Improving an antibody Fv against a HIT family protein

The target was a HIT family protein from Actinomycetes, possibly a single domain: MSGRTPVTVVAETDAVLAFEHTHPSHPVHIVVMPKQHTPSLVDLGEGGDALLLKVLTVARDVAARVQEEHGAARVTANLGSYQESEHLHIHVTYGHQLESA

The starting Fv, with heavy (HC) and light (LC) chains each numbered sequentially: VH: EVKLEESGGGLVQPGGSMKLSCVASRFPVSVLGFNWVRQSPEKGLEWVAQIRSKTFNYATHYAESVKGRFTISRDDSKSSVYLQMNNLRAEDTGIYYCTGLPFENWGQGTLVTVSA VL: DIVMTQAAPSVPVTPGESVSISCRSSKSVPDSFLFNGLYWFLQRPGQSPQLLIYRMKIRNSGVPDRFSGSGSGTAFTLRISRVEAEDVGVYYCMQRGLTPNTFGAGTKLELK

This is the structural model for those sequences.
């Protein structure tokens, strides 16, 4: 199963992928996620805290670049009914929320 | 939005020195990175130097044509970015702009003329 | 250094026409790292450059939708539909992502 969805990759390590959201909710919208299945921030699966630290390290580095570019960044993890998928996504965003479709 | 204003340009002889200033306002400048870009009739727009923010240890980068002669610096307490230019040559003549990293915010520019 | 080539030094135009301005790079311009890509600027007479398009095709805030960017790799186009008198000036492309950042020589849009 599965090739990767065709996305613009921002950063990649052995364990972590960061990419531009295909349907962004903000002018800057980057997703950082583990390659190994991880249900959510509060249900880490087999990767545990060690994998979470790798994800957060990449997210921190991405957020630092966004802050340097634009002066601010927001880092968000959604839980439960706010999750759009059953896999941990860390969102790095900047700007006003987009209203379009 | 950050607002940028350059100053310090003027007439200088070849081999001389000059220091440009760029004052940034309306934003906490310590989190931002900056560029100097120059413009001349002969070469058009030319990126000159970059200085990174505090988070990136104020790292600097230079165009090869100015390396060793120009020094970019900043003083976050004064919301200022500087370009020290030494051993100036005729080809350094142009309008010098300071810009943010996305090249969205530009100052008005300051003219540097290097002429015997 | 990566050479950015704008083959046409000027393009005459009648208001209401649509035009395209070309830019080519000597190497493929990356778009896979944050903020990298091809940028377009307009410099009106007596003004500083104004960012129009970044990362190939994304319009900067406040830029009319009659401006659009396209292209990838080594070939890029700025299209201006329904040109207005205020669009007169010099258009520059710039690559960001292959150090150092480099600009094209510019293409002047002139009224006929």
């Amino acid at each position: 199963m599965s090739g990767r969805t065709p996305v613009t990759v921002v950063a990649e390590t052995d364990a972590v992928l960061a990419f531009e959201h295909t349907h962004p909710s903000h002018p800057v919208h980057i997703v950082v996620m583990p390659k190994q299945h991880t249900p959510s921030l509060v249900d880490l699966g087999e990767g545990g805290d060690a994998l979470l630290l790798k994800v957060l390290t990449v997210a921190r580095d991405v957020a630092a670049r966004v802050q340097e570019e634009h002066g601010a960044a927001r880092v968000t993890a959604n839980l439960g009914s706010y999750q759009e998928s059953e896999h941990l996504h860390i969102h790095v965003t900047y700007g006003h929320q987009l209203e379009s479709a | 939005e950050v607002k940028l204003e350059e100053s310090g340009g003027g007439l200088v002889q070849p081999g001389g020195s000059m220091k440009l200033s760029c004052v940034a306002s309306r934003f906490p400048v310590s989190v931002l990175g900056f560029n100097w870009v120059r413009q001349s009739p002969e070469k058009g727009l030319e990126w000159v130097a970059q200085i990174r923010s505090k988070t990136f240890n104020y790292a600097t980068h230079y165009a090869e044509s100015v390396k060793g002669r120009f020094t970019i610096s900043r003083d976050d307490s004064k919301s200022s970015v500087y370009l020290q230019m030494n051993n100036l040559r005729a080809e350094d003549t142009g309008i010098y702009y300071c810009t943010g990293l996305p090249f969205e915010n530009w100052g008005q520019g300051t003219l540097v003329t290097v002429s015997a | 250094d990566i050479v950015m080539t704008q083959a046409a030094p000027s393009v005459p135009v009648t208001p209401g026409e649509s035009v395209s301005i070309s830019c080519r790079s000597s190497k493929s311009v990356p778009d896979s790292f944050l903020f990298n890509g091809l940028y377009w600027f307009l410099q009106r007479p007596g003004q500083s450059p104004q960012l129009l398009i970044y990362r190939m095709k994304i319009r900067n805030s406040g830029v009319p939708d009659r401006f659009s960017g396209s292209g990838s790799g080594t070939a890029f186009t700025l299209r201006i539909s329904r040109v207005e008198a205020e669009d007169v000036g010099v258009y520059y492309c710039m690559q960001r992502g292959l150090t150092p950042n480099t600009f094209g020589a510019g293409t002047k849009l002139e009224l006929k």

All structures and binding effects described here, however plausible, were computed and not measured.

1. LC N36K+I58F, compared with the starting baseline, produced about equivalent predicted binding. Neither position held a steady contact before or after. LC Y54 gained contact with target P27, while HC V31 lost target G71 and LC F35 lost target H70. The baseline stayed.

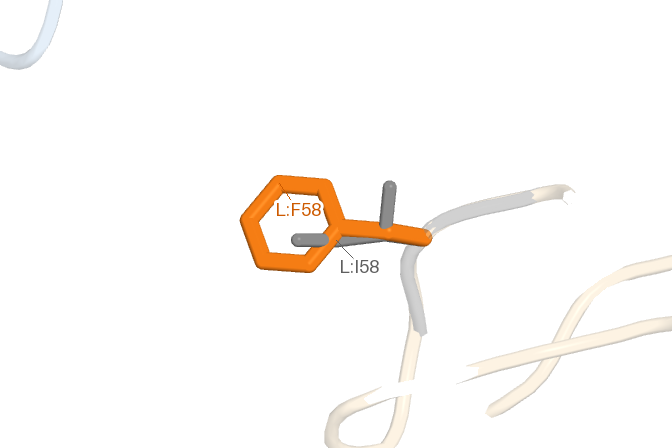
LC I58F, with the old binder laid onto the new pose and no target residue near enough to draw; close-ups show old side chains in gray, new in orange and target residues in blue. Here and below, any dashes link polar atoms that lie close in one sampled model; only those that persist from model to model count as bonds in the text.

2. In the computational screen, HC L32N+L101P with LC R55Y was predicted to weaken binding greatly. HC L32 and HC L101 had rested against H70 and E68 of a target helix, and LC R55 had formed a salt bridge with target E20. The variant had no reliable pose, so no single swap could be blamed, and it was dropped.

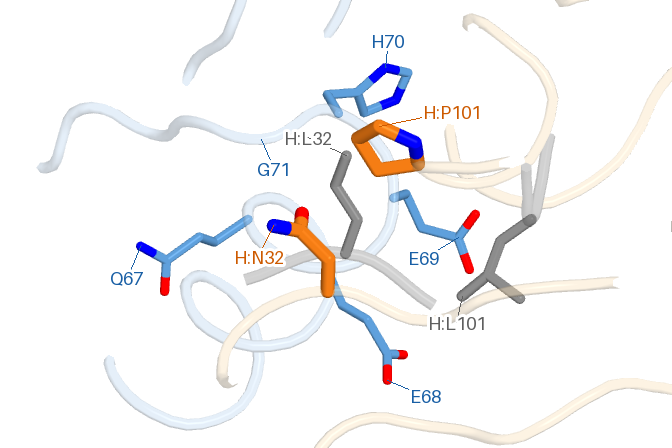
HC L32N+L101P near target Q67, E68, E69, H70 and G71.

3. HC V31K+S53I hardly altered predicted affinity. In CDR-H1, HC K31 kept target Q67 but lost target G71. In CDR-H2, HC I53 still lay against target E68 without the serine's hydrogen bonds, suggesting that those bonds were expendable or their loss was offset. Neither swap was kept.

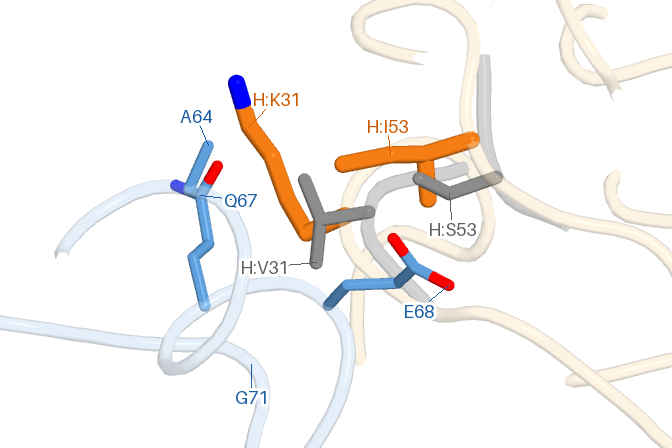
HC V31K+S53I near target A64, Q67, E68 and G71.

4. Carrying HC G33D+S53I+F56L with LC F35G, the binder was expected to attach far less firmly. No dependable pose emerged, and the variant was discarded. HC G33 had bonded backbone to backbone with target E68, where an aspartate might bring crowding and charge repulsion. Both replaced phenylalanines had also covered the target helix.

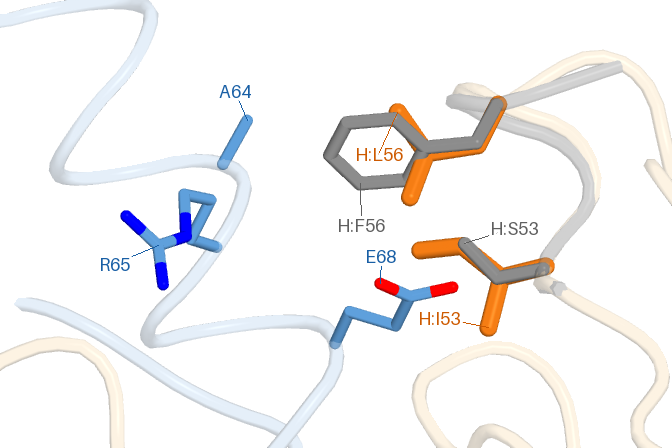
HC F56L+S53I, laid onto the earlier pose, near target A64, R65 and E68.

5. Per the model, binding after HC P102Y with LC F35S+R96N moved sharply downward. All three original residues had met target E69, LC R96 through a salt bridge. Disturbing that site from several sides may explain why the pose became uncertain. The baseline stood.

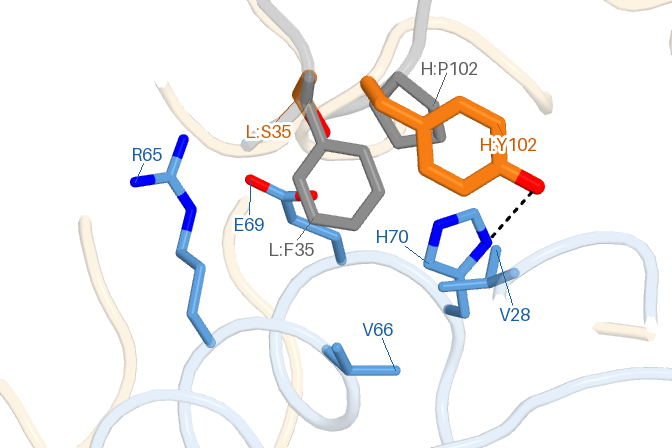
LC F35S and HC P102Y near target V28, R65, V66, E69 and H70.

6. HC S53I+P102G with LC S32T+I58F, compared with the baseline, produced tighter predicted binding. In CDR-H3, HC G102 replaced the proline's contact with a backbone-to-backbone hydrogen bond to target E69; glycine has the amide hydrogen that proline lacks. HC I53 kept a backbone bond to target E68, LC F58 reached target P27 and L98, and LC T32 only grazed the surface. HC V31 and HC E104 gained bonds to target E68 and H70, respectively, although the LC R55 salt bridge disappeared. All four swaps entered the baseline.

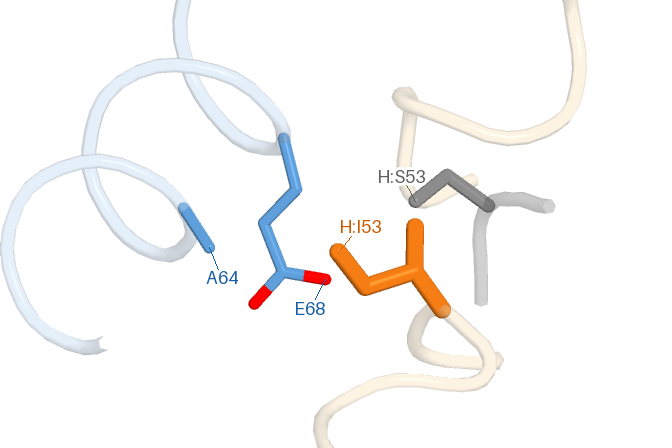
HC S53I near target A64 and E68.

7. HC I53S with LC F58I was predicted to weaken binding. HC S53 regained its side-chain bond to target E68, but LC I58 lost target L98 and HC V31 lost its backbone bond. At least one reverted residue therefore seemed useful in this setting, although neither had brought a gain in variants 1 and 3. HC I53 and LC F58 stayed.

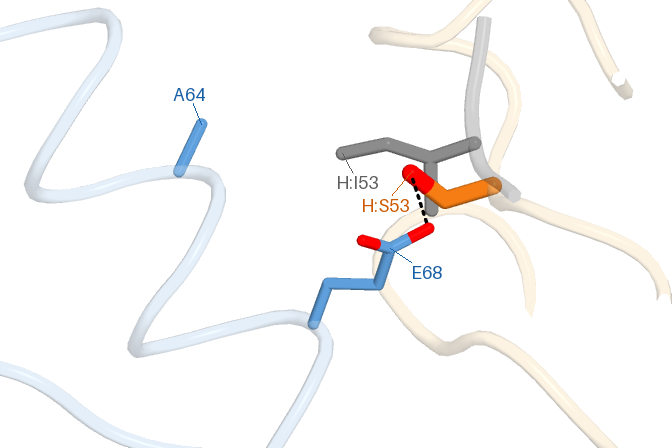
HC I53S near target A64 and E68.

8. HC P28G+L32I+E104I with LC T32S greatly decreased predicted affinity. HC E104 had hydrogen-bonded to target H70 and Y94, which the isoleucine side chain could not do. HC positions 28 and 32 made little or no contact either way, and LC S32 gained a backbone bond to target T8. Lost polar bonds were a plausible cause, though altered loop shape could have contributed. The variant was dropped.

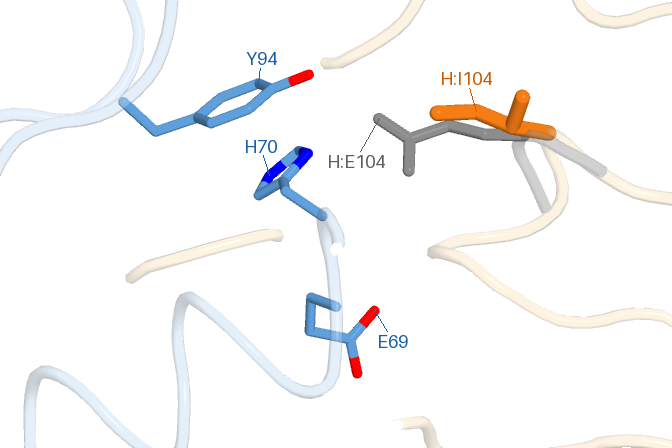
HC E104I near target E69, H70 and Y94.

9. Carrying HC G102Q with LC F35N+R96N, the binder was expected to attach less firmly. HC Q102 still bonded to target E69, but no longer backbone to backbone. LC N35 left the helix, and LC N96 lost the salt bridge to target E69. New contacts from LC F33 to target E20, V28 and I30 apparently could not compensate, and the baseline remained.

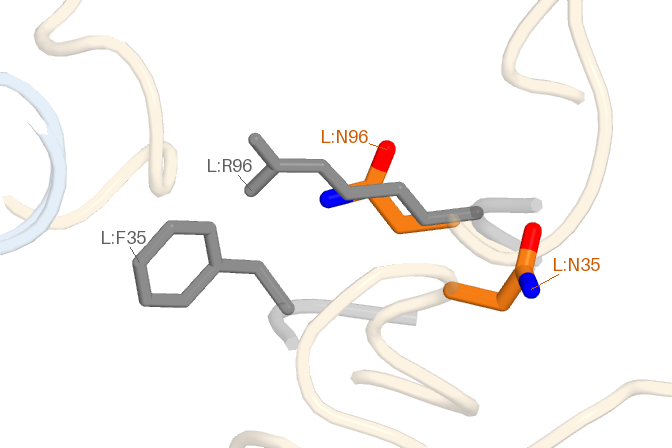
LC F35N+R96N, with the old binder laid onto the new pose and no target residue near enough to draw.

10. Modelled binding after HC L32R+G33P+F56Y moved steeply downward. No trustworthy pose was found, and nothing was kept. Proline at HC 33 may have disrupted the backbone bond to target E68, but the added charge at HC 32 and hydroxyl at HC 56 were not tested separately.

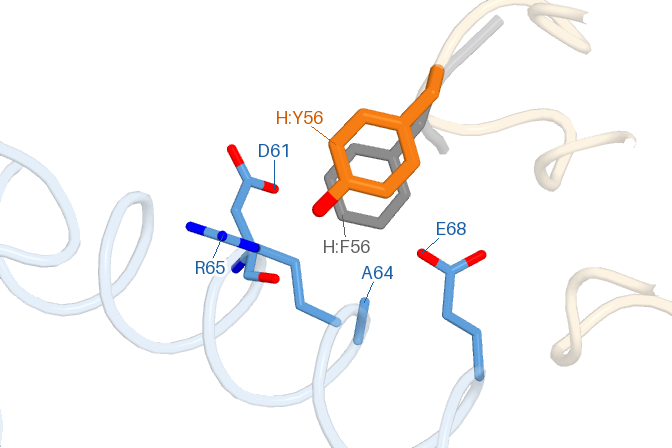
HC F56Y, laid onto the earlier pose, near target D61, A64, R65 and E68.

11. HC R52Q with LC F35M produced much looser predicted binding than the baseline. HC R52 had formed a salt bridge with target E68, despite lying near the positive target R65, and LC F35 had covered target R65, V66, E69 and H70. Neutral glutamine could not replace the ion pair, a possible reason the model found no settled pose. Both swaps were dropped.

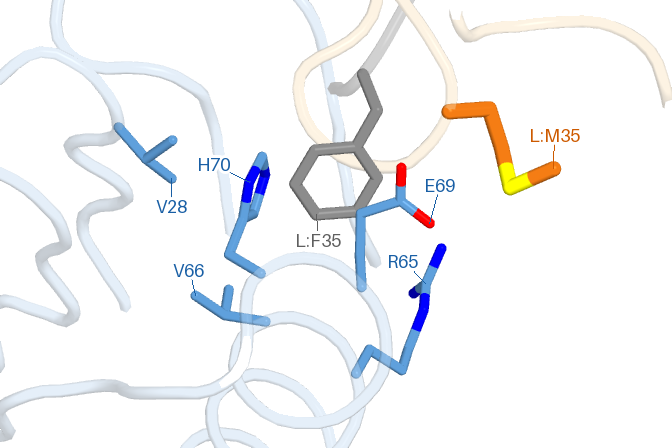
LC F35M near target V28, R65, V66, E69 and H70.

12. HC F27L+F56R with LC Y39E+F58L was predicted to weaken binding greatly. HC R56 gained a salt bridge to target D61, but gave up the ring's contacts with target A64 and E68 and sat near the like-charged target R65. LC L58 lost target L98, LC E39 lost a faint contact with target E69, and HC L27 kept target G71. The new ion pair seemed poor compensation for the lost aromatic coverage, and the baseline held.

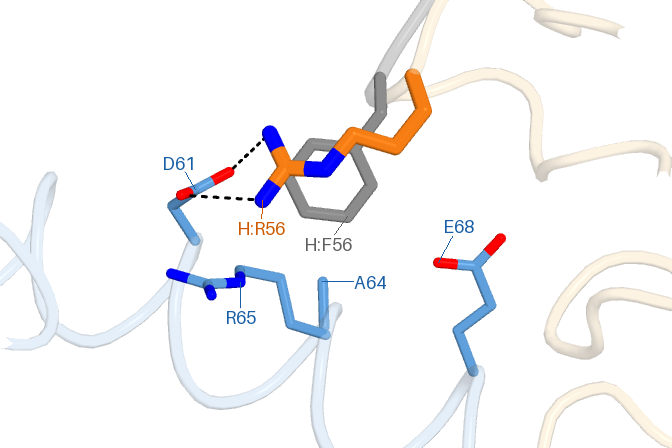
HC F56R near target D61, A64, R65 and E68.

13. HC E104Q with LC F35K increased predicted affinity. HC Q104 bonded to the backbone of target E69 and H70; an amide can donate hydrogen bonds to carbonyls, which a charged carboxylate cannot. LC K35 made no steady contact, while LC F33 settled against target E20, V28 and I30. That shift had also appeared in variant 9, so it alone did not guarantee a gain. Both swaps were carried forward.

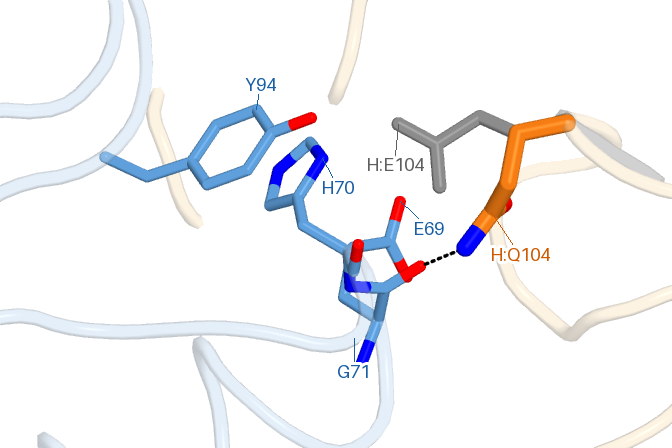
HC E104Q near target E69, H70, G71 and Y94.

14. Carrying HC L101G with LC N36K+F58Y, the binder was expected to attach more firmly. HC G101 only brushed target E68 and E69, where the leucine had made fuller contact. LC K36 now lay against target E69, plausibly a good charge match, though it had made no contact in variant 1. LC Y58 preserved the contacts with target P27 and L98, and HC T55 reached target A64. The three swaps joined the baseline, their separate contributions unresolved.

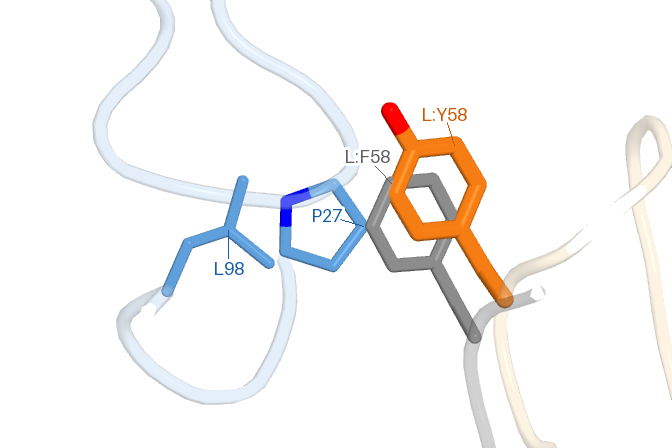
LC F58Y near target P27 and L98.

15. Per the model, binding after HC F27L with LC T32H+K36R+Y58I moved far downward. LC R36 lost target E69 despite keeping the positive charge. LC I58 lost target L98, and both it and HC L27 only skimmed their remaining partners, while LC H32 kept target T8. Side-chain shape and reach appeared to matter, and the variant was dropped.

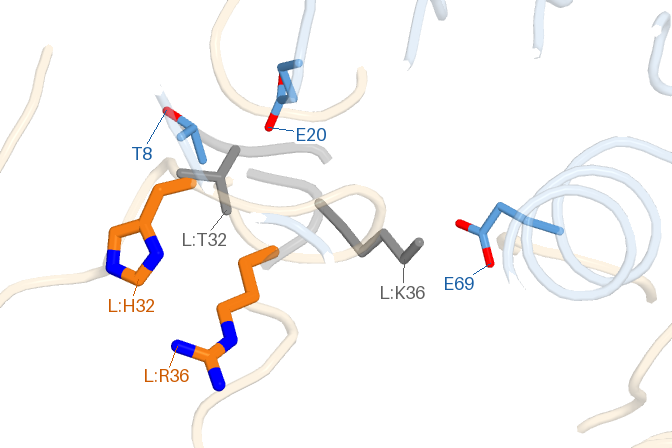
LC T32H+K36R near target T8, E20 and E69.

16. HC I53M with LC F33L produced much looser predicted binding than the baseline. HC M53 kept target E68 and added target A64. LC L33 kept target E20 and I30 but lost target V10, V28, R65 and V66. Leucine was probably too small to span the strands and helix as the ring had, although HC V31 also lost its backbone bond. Neither swap was kept.

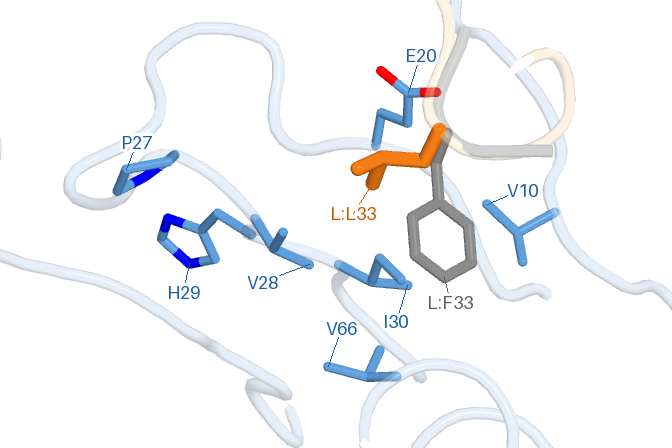
LC F33L near target V10, E20, V28, I30 and V66.

17. HC G33F with LC F33L+R55K+Y58F was predicted to weaken binding greatly. The pose shifted, and HC F33 touched target E68 without the glycine's backbone bond. LC L33 retained only target E20, LC K55 traded its salt bridge for contact with target V28 and H70, and LC F58 kept the tyrosine's partners. Crowding at HC 33 and lost coverage at LC 33 were both plausible causes. The baseline stayed.

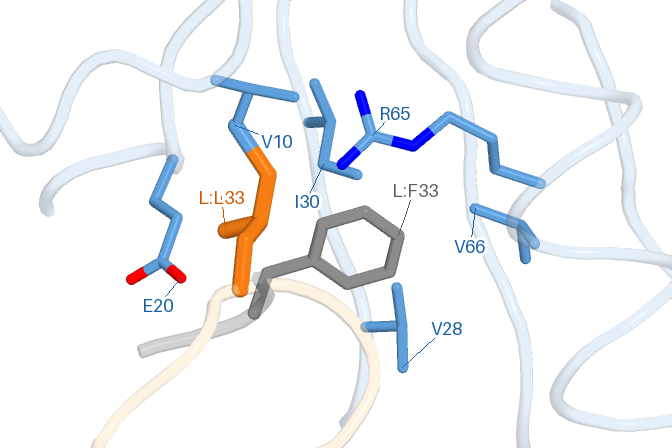
LC F33L near target V10, E20, V28, I30, R65 and V66.

The best design was variant 14, carrying HC S53I+L101G+P102G+E104Q and LC S32T+F35K+N36K+I58Y. It had a confidently modelled interface and far better predicted binding than the start.

Its sequence was: VH: EVKLEESGGGLVQPGGSMKLSCVASRFPVSVLGFNWVRQSPEKGLEWVAQIRIKTFNYATHYAESVKGRFTISRDDSKSSVYLQMNNLRAEDTGIYYCTGGGFQNWGQGTLVTVSA VL: DIVMTQAAPSVPVTPGESVSISCRSSKSVPDTFLKKGLYWFLQRPGQSPQLLIYRMKYRNSGVPDRFSGSGSGTAFTLRISRVEAEDVGVYYCMQRGLTPNTFGAGTKLELK

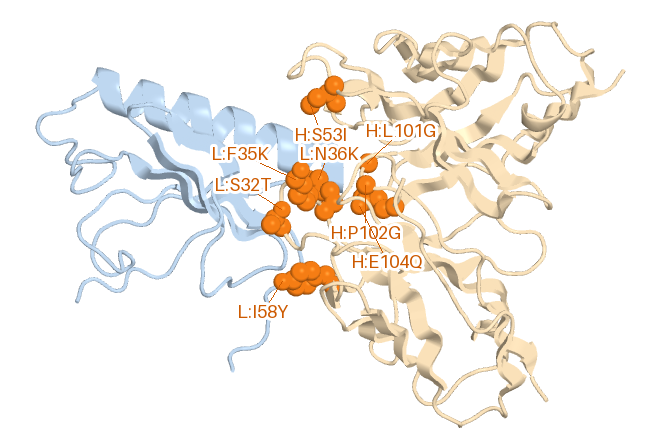
The final complex, with the target pale blue, the binder pale orange and side chains that differ from the start as orange spheres.

Because swaps always came in groups, the lessons for individual positions were inferences. The predictions favored a close grip on target E68, E69 and H70: glycines at HC 33 and HC 102 for backbone bonds, arginines at HC 52 and LC 96 for salt bridges, lysine at LC 36 and an amide at HC 104. Around that polar core, they favored isoleucine at HC 53 and aromatic rings, with HC F56 over target A64 and R65, LC F33 spanning the strands and helix, and LC F58 or Y58 over target P27 and L98. They disfavored variants that replaced those glycines, neutralized those arginines, made HC 104 nonpolar or exchanged those rings for nonaromatic side chains, even when a new contact appeared in return.